# Reading a nanobody interface on a GldM-domain protein

Target sequence: MPRSLLLALALPCASFALAQVSECPTYHRFNCERSGDARFSVNGQSRSAMVKIGEETELNIIVYRGQDYRISVCYDEKILGEGLAIRLVEKIRTNKPGGAKGDMIETEKVLWDNTEHDMVPSIEFSCTATKRIAVEVNAPGAAERKGKKAEIDIGCVGILIEHMPSPGIGF

Starting nanobody: QVQLVESGGGLVQPGGRLRLSCAASGFVDKIRIMQWYRQSPGTERELVAAIYLKTDETDYGDSVKGRFTISRDNAKTTVYLEMNSLKPEDTATYYCSAIAKNVKYWGRGTQVTVSS

Structure prediction before any mutation:
Amino acid sequence: MPRSLLLALALPCASFALAQVSECPTYHRFNCERSGDARFSVNGQSRSAMVKIGEETELNIIVYRGQDYRISVCYDEKILGEGLAIRLVEKIRTNKPGGAKGDMIETEKVLWDNTEHDMVPSIEFSCTATKRIAVEVNAPGAAERKGKKAEIDIGCVGILIEHMPSPGIGF
Amino acid sequence: QVQLVESGGGLVQPGGRLRLSCAASGFVDKIRIMQWYRQSPGTERELVAAIYLKTDETDYGDSVKGRFTISRDNAKTTVYLEMNSLKPEDTATYYCSAIAKNVKYWGRGTQVTVSS
């Protein structure tokens, strides 16, 4: 039916949304700016995710003592809004005080929060102790600008992790 | 704002070659990454190649590695896609894309058809 073809071409906004969704699995590979420092290489824990505005998206990674890391987040502001909120947290499980045997409580230690650093999209740090951390991302949303789009604004986020051995140091 | 204009598409025989160009204008100083994508009817848009303008590092989609080369001019305003050993499955609309200040911009595309 030749006339069915016309519906596929109708909406520019739909085109942008479809293109974002279709590229999400590899978004970080091709859309994130690398550090330009040749000592860094891409860490295999780098990931892309589909992000819904108003929901927290989380990537858990292991960082190793003796490595320097750069973690950066990339996305299209036309889709997800300006100023993606990013936190690095360490999640700690302990026994629940006064709880039944085996009851656990999870607490968070915030290691870095970009809302305190001018909303920068990246951080570099030296890892002094091997640990599991979570990269937590929250999109403010273009829909918030007018508030009325009840429909889901969904877009791709790339979380690029780069690493290098920490310099041996001083002199 | 960034504007992107592709050119160089056309009809070519299998095994042939083409060179696509993408001219950027507007906030060109802010462009960090330039890319080529392609899309055939009924399929999802696919990344073909990317170039990181600060370092000249390049990356390629698996289906075109070894056959296609992305490059740029010295002024960093034009990006090229040299396509060699073209196959019928390379038939698609090719789109230029650029990332500037966390915004992704697209050109209107140029058609490449590989056919006997």

The target is the gliding motility-associated protein GldM C-terminal domain-containing protein from a Flavobacteriales bacterium. Its site includes helical Glu23, Arg29, Phe30, Asn31, Glu77 and Lys78, a strand at Val73 and Cys74, and loops containing Cys32 to Gly36, Tyr75 and Asp76.

All structures and binding outcomes here are computed predictions, and none has been measured. Each design makes substitutions in the parent, the best nanobody so far. Numbering runs sequentially along each chain and follows no antibody scheme.

## Design 1: N102Q

Problem: Binder Asn102, in CDR3, rests against target Glu77 and shares a backbone hydrogen bond with it. What does one more methylene do?

Solution: Predicted binding is stronger, and this design becomes the parent. Gln102 keeps the Glu77 contacts, lies against target Tyr75 and hydrogen-bonds to the backbone of Val73 and Tyr75. The extra length probably brings the amide within reach.

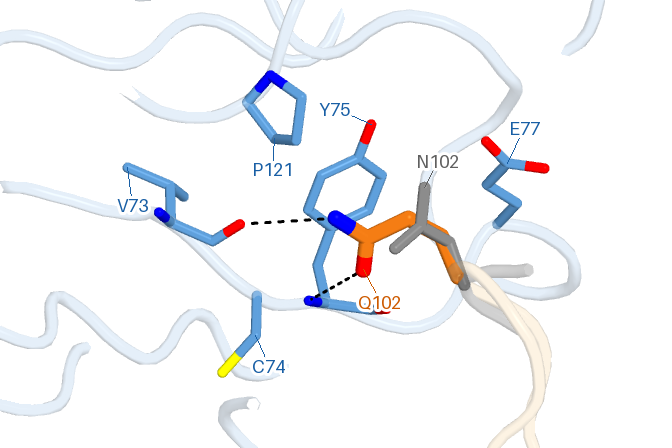
N102Q near target Val73, Tyr75 and Glu77, with the old side chain gray, the new one orange and target residues blue. Here and below, any dashes link polar atoms that lie close in one sampled model; the text goes by what most predictions agree on, which may be fewer bonds.

## Design 2: K104E

Problem: Binder Lys104, in CDR3, forms a salt bridge with target Glu23 and hydrogen bonds with Asn31 and, through its backbone, Lys78. What follows from reversing its charge?

Solution: The calculation strongly disfavors it and finds no reliable binding arrangement. A carboxylate here would likely repel target Glu23. The parent stays.

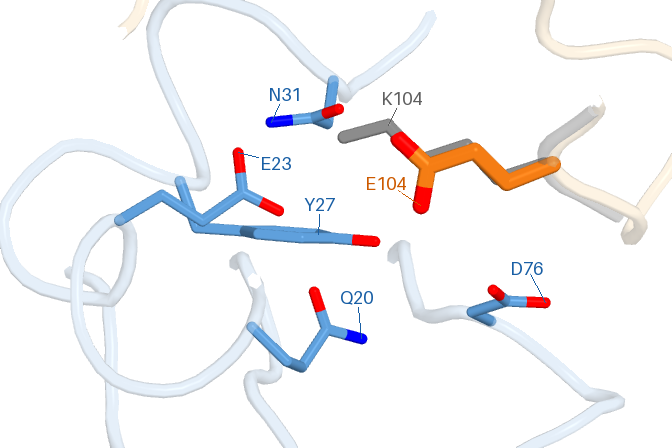
K104E laid onto the parent's pose, near target Glu23, Asn31 and Asp76.

## Design 3: Y52R/Q102N

Problem: Binder Tyr52, in CDR2, hydrogen-bonds to the target's Arg29 backbone and touches Arg34, while Gln102 contacts target Val73, Tyr75 and Glu77. How do arginine and a restored asparagine compare?

Solution: Predicted binding is about the same, so the parent is retained. Arg52 adds a bond to the target's Cys32 backbone, while Asn102 contacts only Glu77. A gain at 52 may offset the loss at 102.

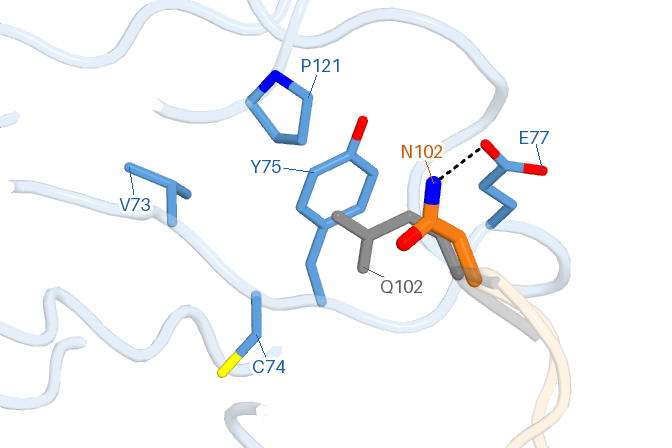
Q102N beside target Val73, Tyr75 and Glu77.

## Design 4: E57W/I99S

Problem: Binder Glu57, in CDR2, pairs with target Arg34, and Ile99, in CDR3, leans on target Asn31. What happens when the first grows and the second shrinks?

Solution: By the model, this design is far less likely to bind, and it is dropped. Its placement is uncertain. Added bulk, a lost salt bridge or lost packing could each be responsible.

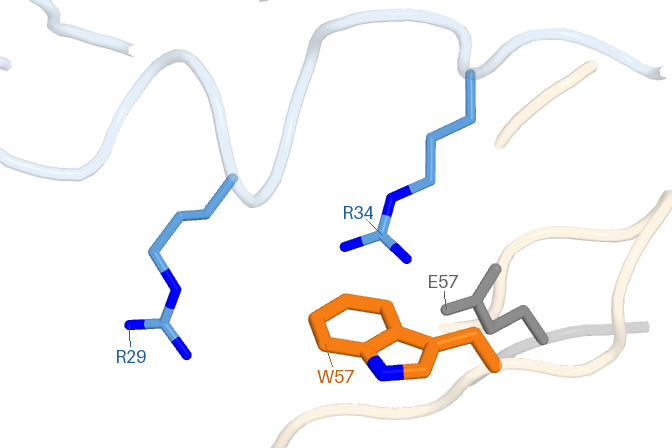
E57W near target Arg29 and Arg34.

## Design 5: Y52Q

Problem: The parent's Tyr52 still bonds to the target's Arg29 backbone and sits against Arg34. How does a flexible amide compare with the ring?

Solution: The modelled interaction gets much stronger, giving a new parent. Gln52 hydrogen-bonds to the backbone of target Cys32 and Arg34 and touches Glu33 and Arg34, although binder Glu44 leaves target Ser22. An amide both donates and accepts hydrogen bonds, which probably suits this loop's exposed backbone.

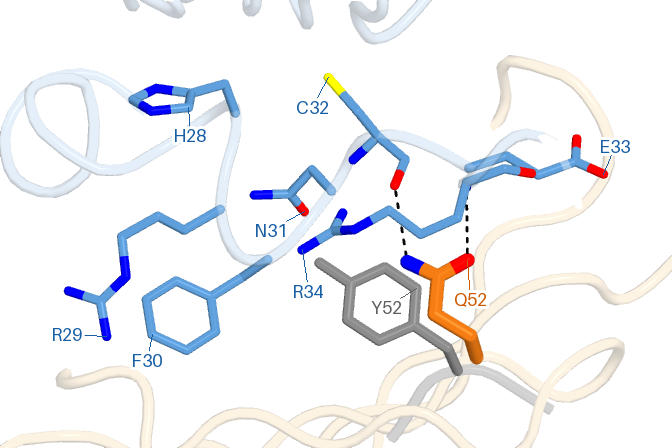
Y52Q alongside target Arg29, Cys32, Glu33 and Arg34.

## Design 6: Q35Y/D59E

Problem: Binder Gln35, in CDR1, hydrogen-bonds to target Asn31 and the Phe30 backbone. Asp59, in CDR2, pairs with target Arg29 and touches Phe30. What do two larger side chains do?

Solution: Predicted binding is far weaker, with no dependable model of the complex, and the parent stands. Tyrosine might crowd target Phe30, but the two substitutions cannot be separated.

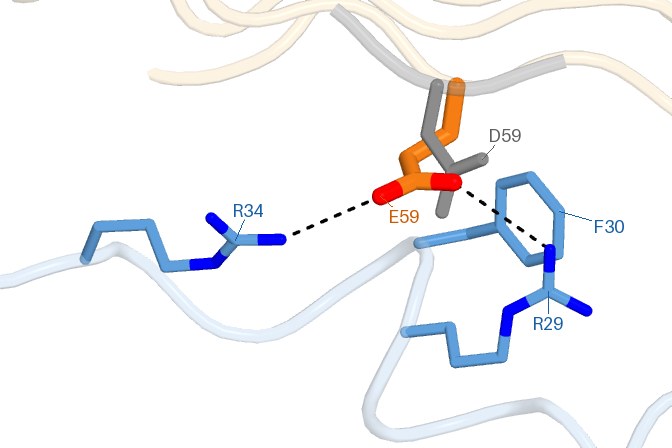
D59E near target Arg29, Phe30 and Arg34.

## Design 7: K104N

Problem: Binder Lys104 links target Glu23, Asn31 and Lys78. What is the effect of a shorter, neutral side chain?

Solution: This design is inferior by the score and is set aside. Asn104 touches target Asp76 and keeps the backbone bond to Lys78, but loses Glu23 and Asn31. Binder Tyr37, Arg45 and Trp106 also lose packing, while Glu44 regains target Ser22. Lysine's charge and reach seem to secure this side of the interface.

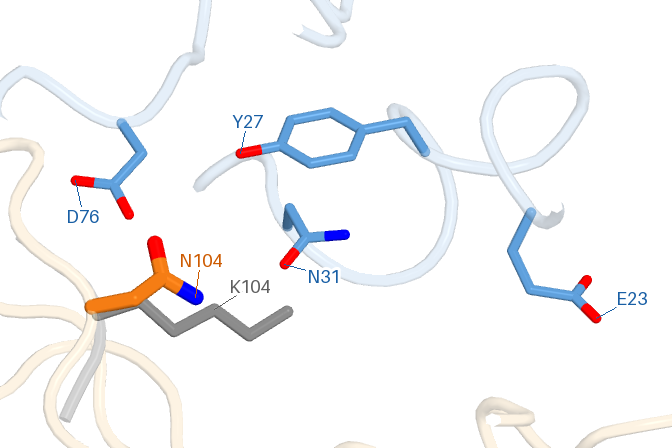
K104N among target Glu23, Asn31 and Asp76.

## Design 8: Q35L/T58P

Problem: Binder Gln35 bonds to target Phe30 and Asn31, while Thr58, in CDR2, has no lasting target contact. How do leucine and proline fare?

Solution: The calculation favors the pair, and both enter the parent. Leu35 trades the hydrogen bonds for packing against target Phe30, and Pro58 makes no consistent contact. Binder Lys54 gains a bond to the target's Ser35 backbone, while Arg45 leaves target Ala19. Leucine may suit the aromatic ring, or proline may steady CDR2; neither is tested alone.

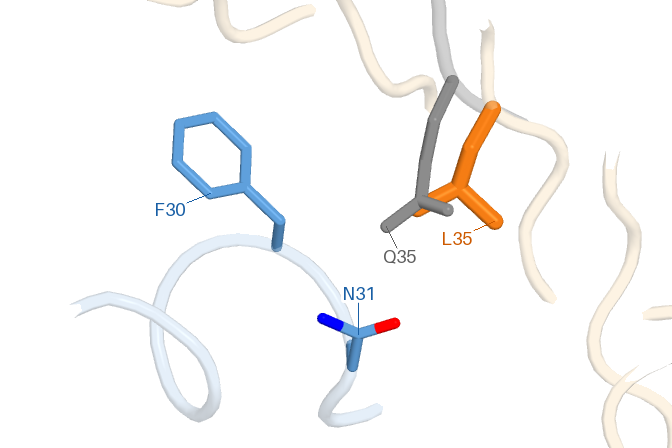
Q35L beside target Phe30 and Asn31.

## Design 9: D59E/V103P

Problem: Binder Asp59 touches target Arg29 and Phe30, forming a salt bridge with the arginine. Val103, in CDR3, rests on target Lys78. What do a longer acid and a proline bring?

Solution: The modelled interaction gets much weaker, so neither is kept. Glu59 adds a salt bridge to target Arg34, and Pro103 still meets Lys78. However, binder Gln102 loses its bonds to target Val73 and Glu77, and Lys54 its bond to Ser35. Proline may distort CDR3, though Glu59 could share the blame.

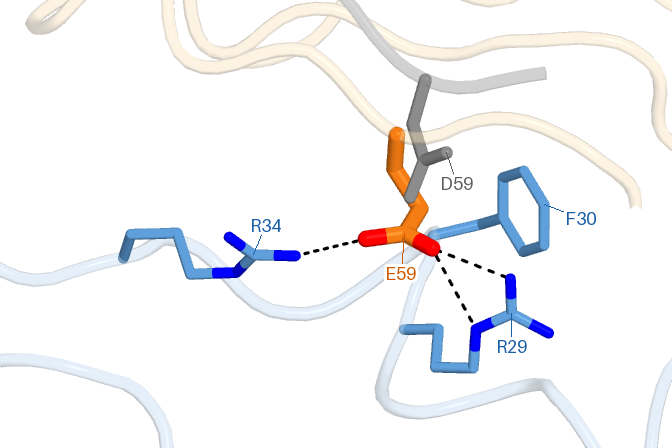
D59E with target Arg29, Phe30 and Arg34.

## Design 10: R32G/E57T

Problem: Binder Arg32, in CDR1, forms a salt bridge with target Glu33, and Glu57 forms one with target Arg34. How much do these charge pairs matter?

Solution: The calculation shows no clear preference, and the parent remains. Gly32 and Thr57 only graze their former partners, and binder Lys54 loses its bond to target Ser35. These salt bridges appear to add little, perhaps because water competes for the charges.

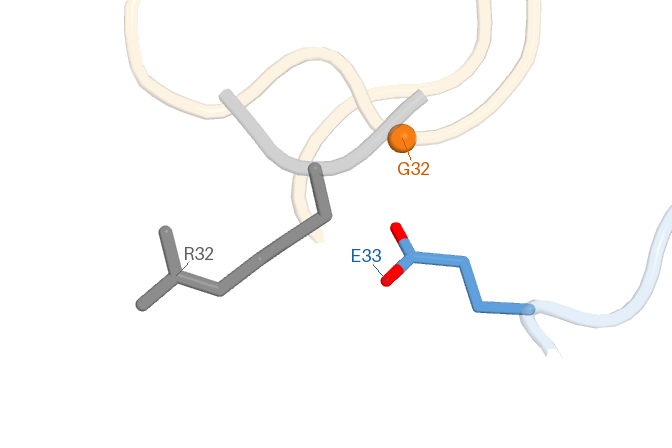
R32G next to target Glu33.

## Design 11: Q52Y/I99S

Problem: Binder Gln52 bonds to the target's Cys32 and Arg34 backbone, and Ile99 touches target Asn31. What results from restoring tyrosine while introducing serine?

Solution: This design is far inferior by the score, has no trustworthy pose and is discarded. It undoes design 5's substitution, which may explain much of the drop and leaves serine's share unknown.

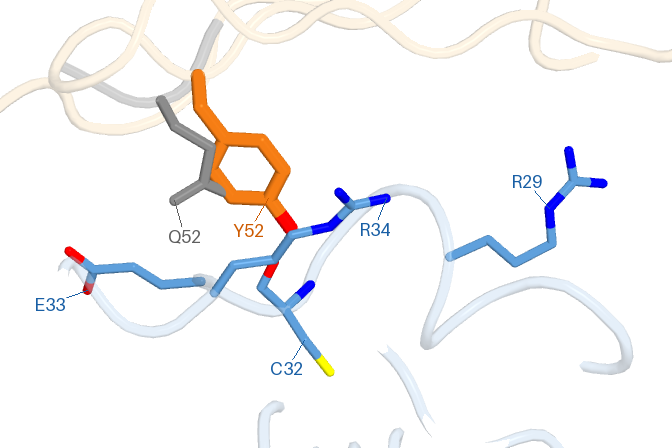
Q52Y near target Arg29, Cys32, Glu33 and Arg34.

## Design 12: I33Q

Problem: Binder Ile33, in CDR1, nestles against target Asn31 and Cys32. How does a polar side chain fare there?

Solution: The model finds binding far less likely and cannot settle on a placement, so Ile33 stays. This spot probably needs snug nonpolar packing that a flexible amide cannot supply.

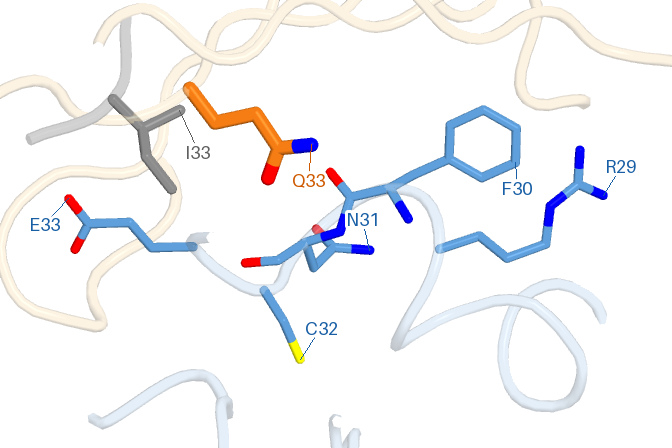
I33Q near target Phe30, Asn31 and Cys32.

## Design 13: I99D/K104I

Problem: Binder Ile99 touches target Asn31, while Lys104 bonds to Glu23, Asn31, Asp76 and Lys78. What if the first becomes acidic and the second hydrophobic?

Solution: The pair is strongly disfavored by the calculation, which yields no convincing complex. The parent is unchanged. Losing lysine's charge fits designs 2 and 7, but Asp99 may also contribute.

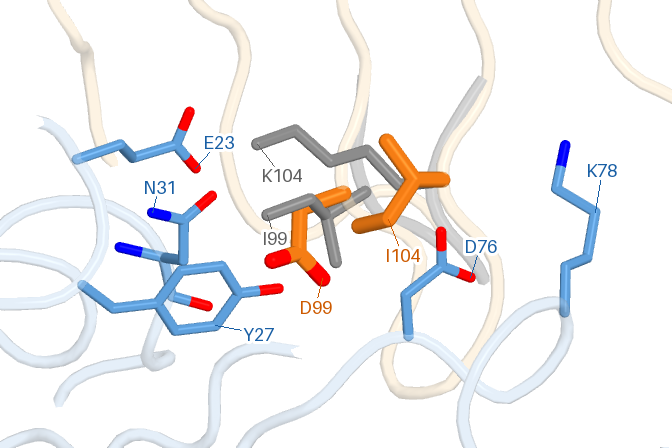
K104I and I99D laid onto the parent's pose, near target Glu23, Asn31, Asp76 and Lys78.

## Design 14: D59Y/Y105W

Problem: Binder Asp59 pairs with target Arg29 and touches Phe30, while Tyr105, in CDR3, just brushes target Lys78. What does more aromatic surface do?

Solution: Predicted binding is much weaker, and the parent carries on. Tyr59 touches both neighbors without the salt bridge, and Trp105 remains marginal. Binder Ala50, Lys54 and Lys104 lose contacts with target Phe30, Ser35 and Asp76, respectively. The missing charge or either larger ring might unseat the nanobody.

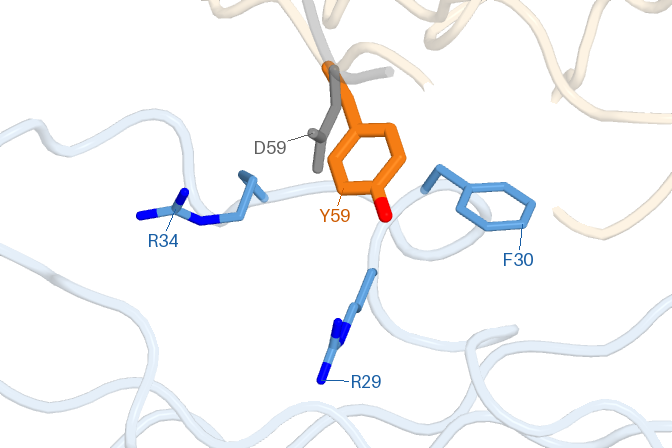
D59Y beside target Arg29, Phe30 and Arg34.

## Design 15: Q52T

Problem: Binder Gln52 reaches the backbone of target Cys32 and Arg34. How does a shorter polar residue compare?

Solution: The modelled interaction weakens greatly, so glutamine stays. Thr52 holds no lasting contact, binder Lys54 loses its bond to target Ser35, and Asp59 loses packing against target Arg29. Threonine is probably too short, since tyrosine, arginine and glutamine all reach the target's backbone.

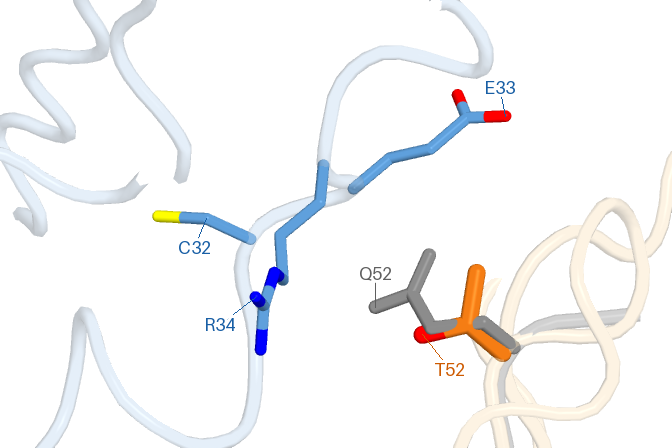
Q52T facing target Cys32, Glu33 and Arg34.

## Design 16: I33V/E57I

Problem: Binder Ile33 lies against target Asn31 and Cys32, and Glu57 pairs with target Arg34. What happens with a smaller residue at 33 and a nonpolar one at 57?

Solution: This design is less likely to bind, by the model, and is not kept. Both new side chains only skim the target, and binder Lys54 loses its bond to target Ser35. Design 10 tolerates losing Glu57, so looser packing at 33 is the likelier, though unproven, cause.

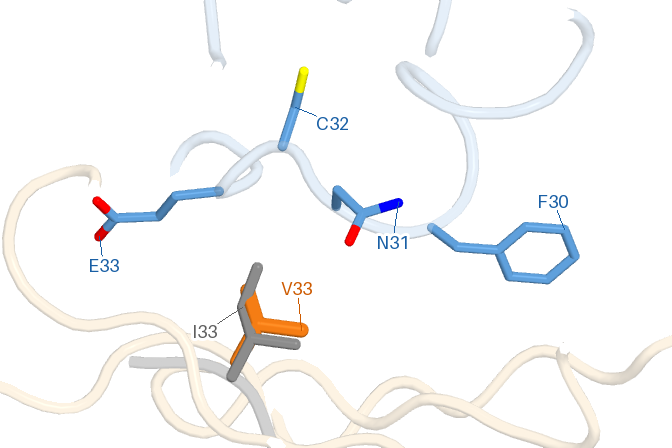
I33V near target Phe30, Asn31, Cys32 and Glu33.

## What this target wants

The best overall is design 8, carrying Q35L/Y52Q/T58P/N102Q. Its interface is confidently modelled, and its predicted binding is far stronger than the starting nanobody's.

Final nanobody: QVQLVESGGGLVQPGGRLRLSCAASGFVDKIRIMLWYRQSPGTERELVAAIQLKTDEPDYGDSVKGRFTISRDNAKTTVYLEMNSLKPEDTATYYCSAIAKQVKYWGRGTQVTVSS

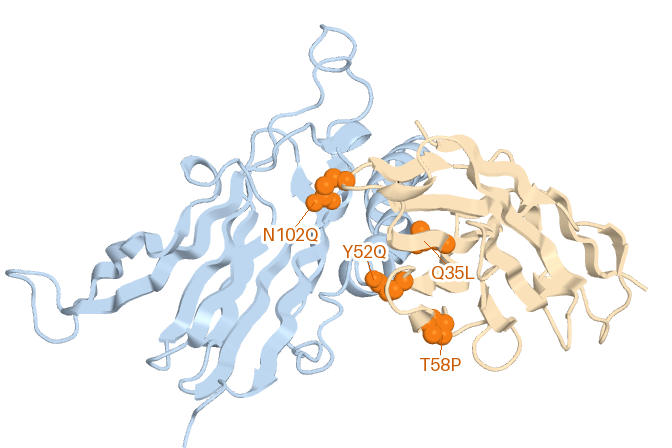
The final complex, with the target pale blue, the binder pale orange and side chains that differ from the start as orange spheres.

The predictions favor glutamine at binder positions 52 and 102, where its amide reaches the target's backbone at Cys32 and Arg34, and at Val73 and Tyr75. They also favor a long, positive side chain at 104, facing target Glu23 and Asn31, and isoleucine at 33 against target Asn31 and Cys32.

Evidence from paired substitutions is less certain. It supports binder Leu35 against target Phe30, together with Pro58, and suggests keeping Asp59 by target Arg29, Ile99 by Asn31 and Val103 by Lys78. The salt bridges from binder Arg32 and Glu57 appear dispensable.

By the model, avoid removing or reversing the charge at binder position 104, a short side chain at 52 and a polar one at 33. Be wary, too, of proline at 103 and of aromatic bulk at 35 or 59.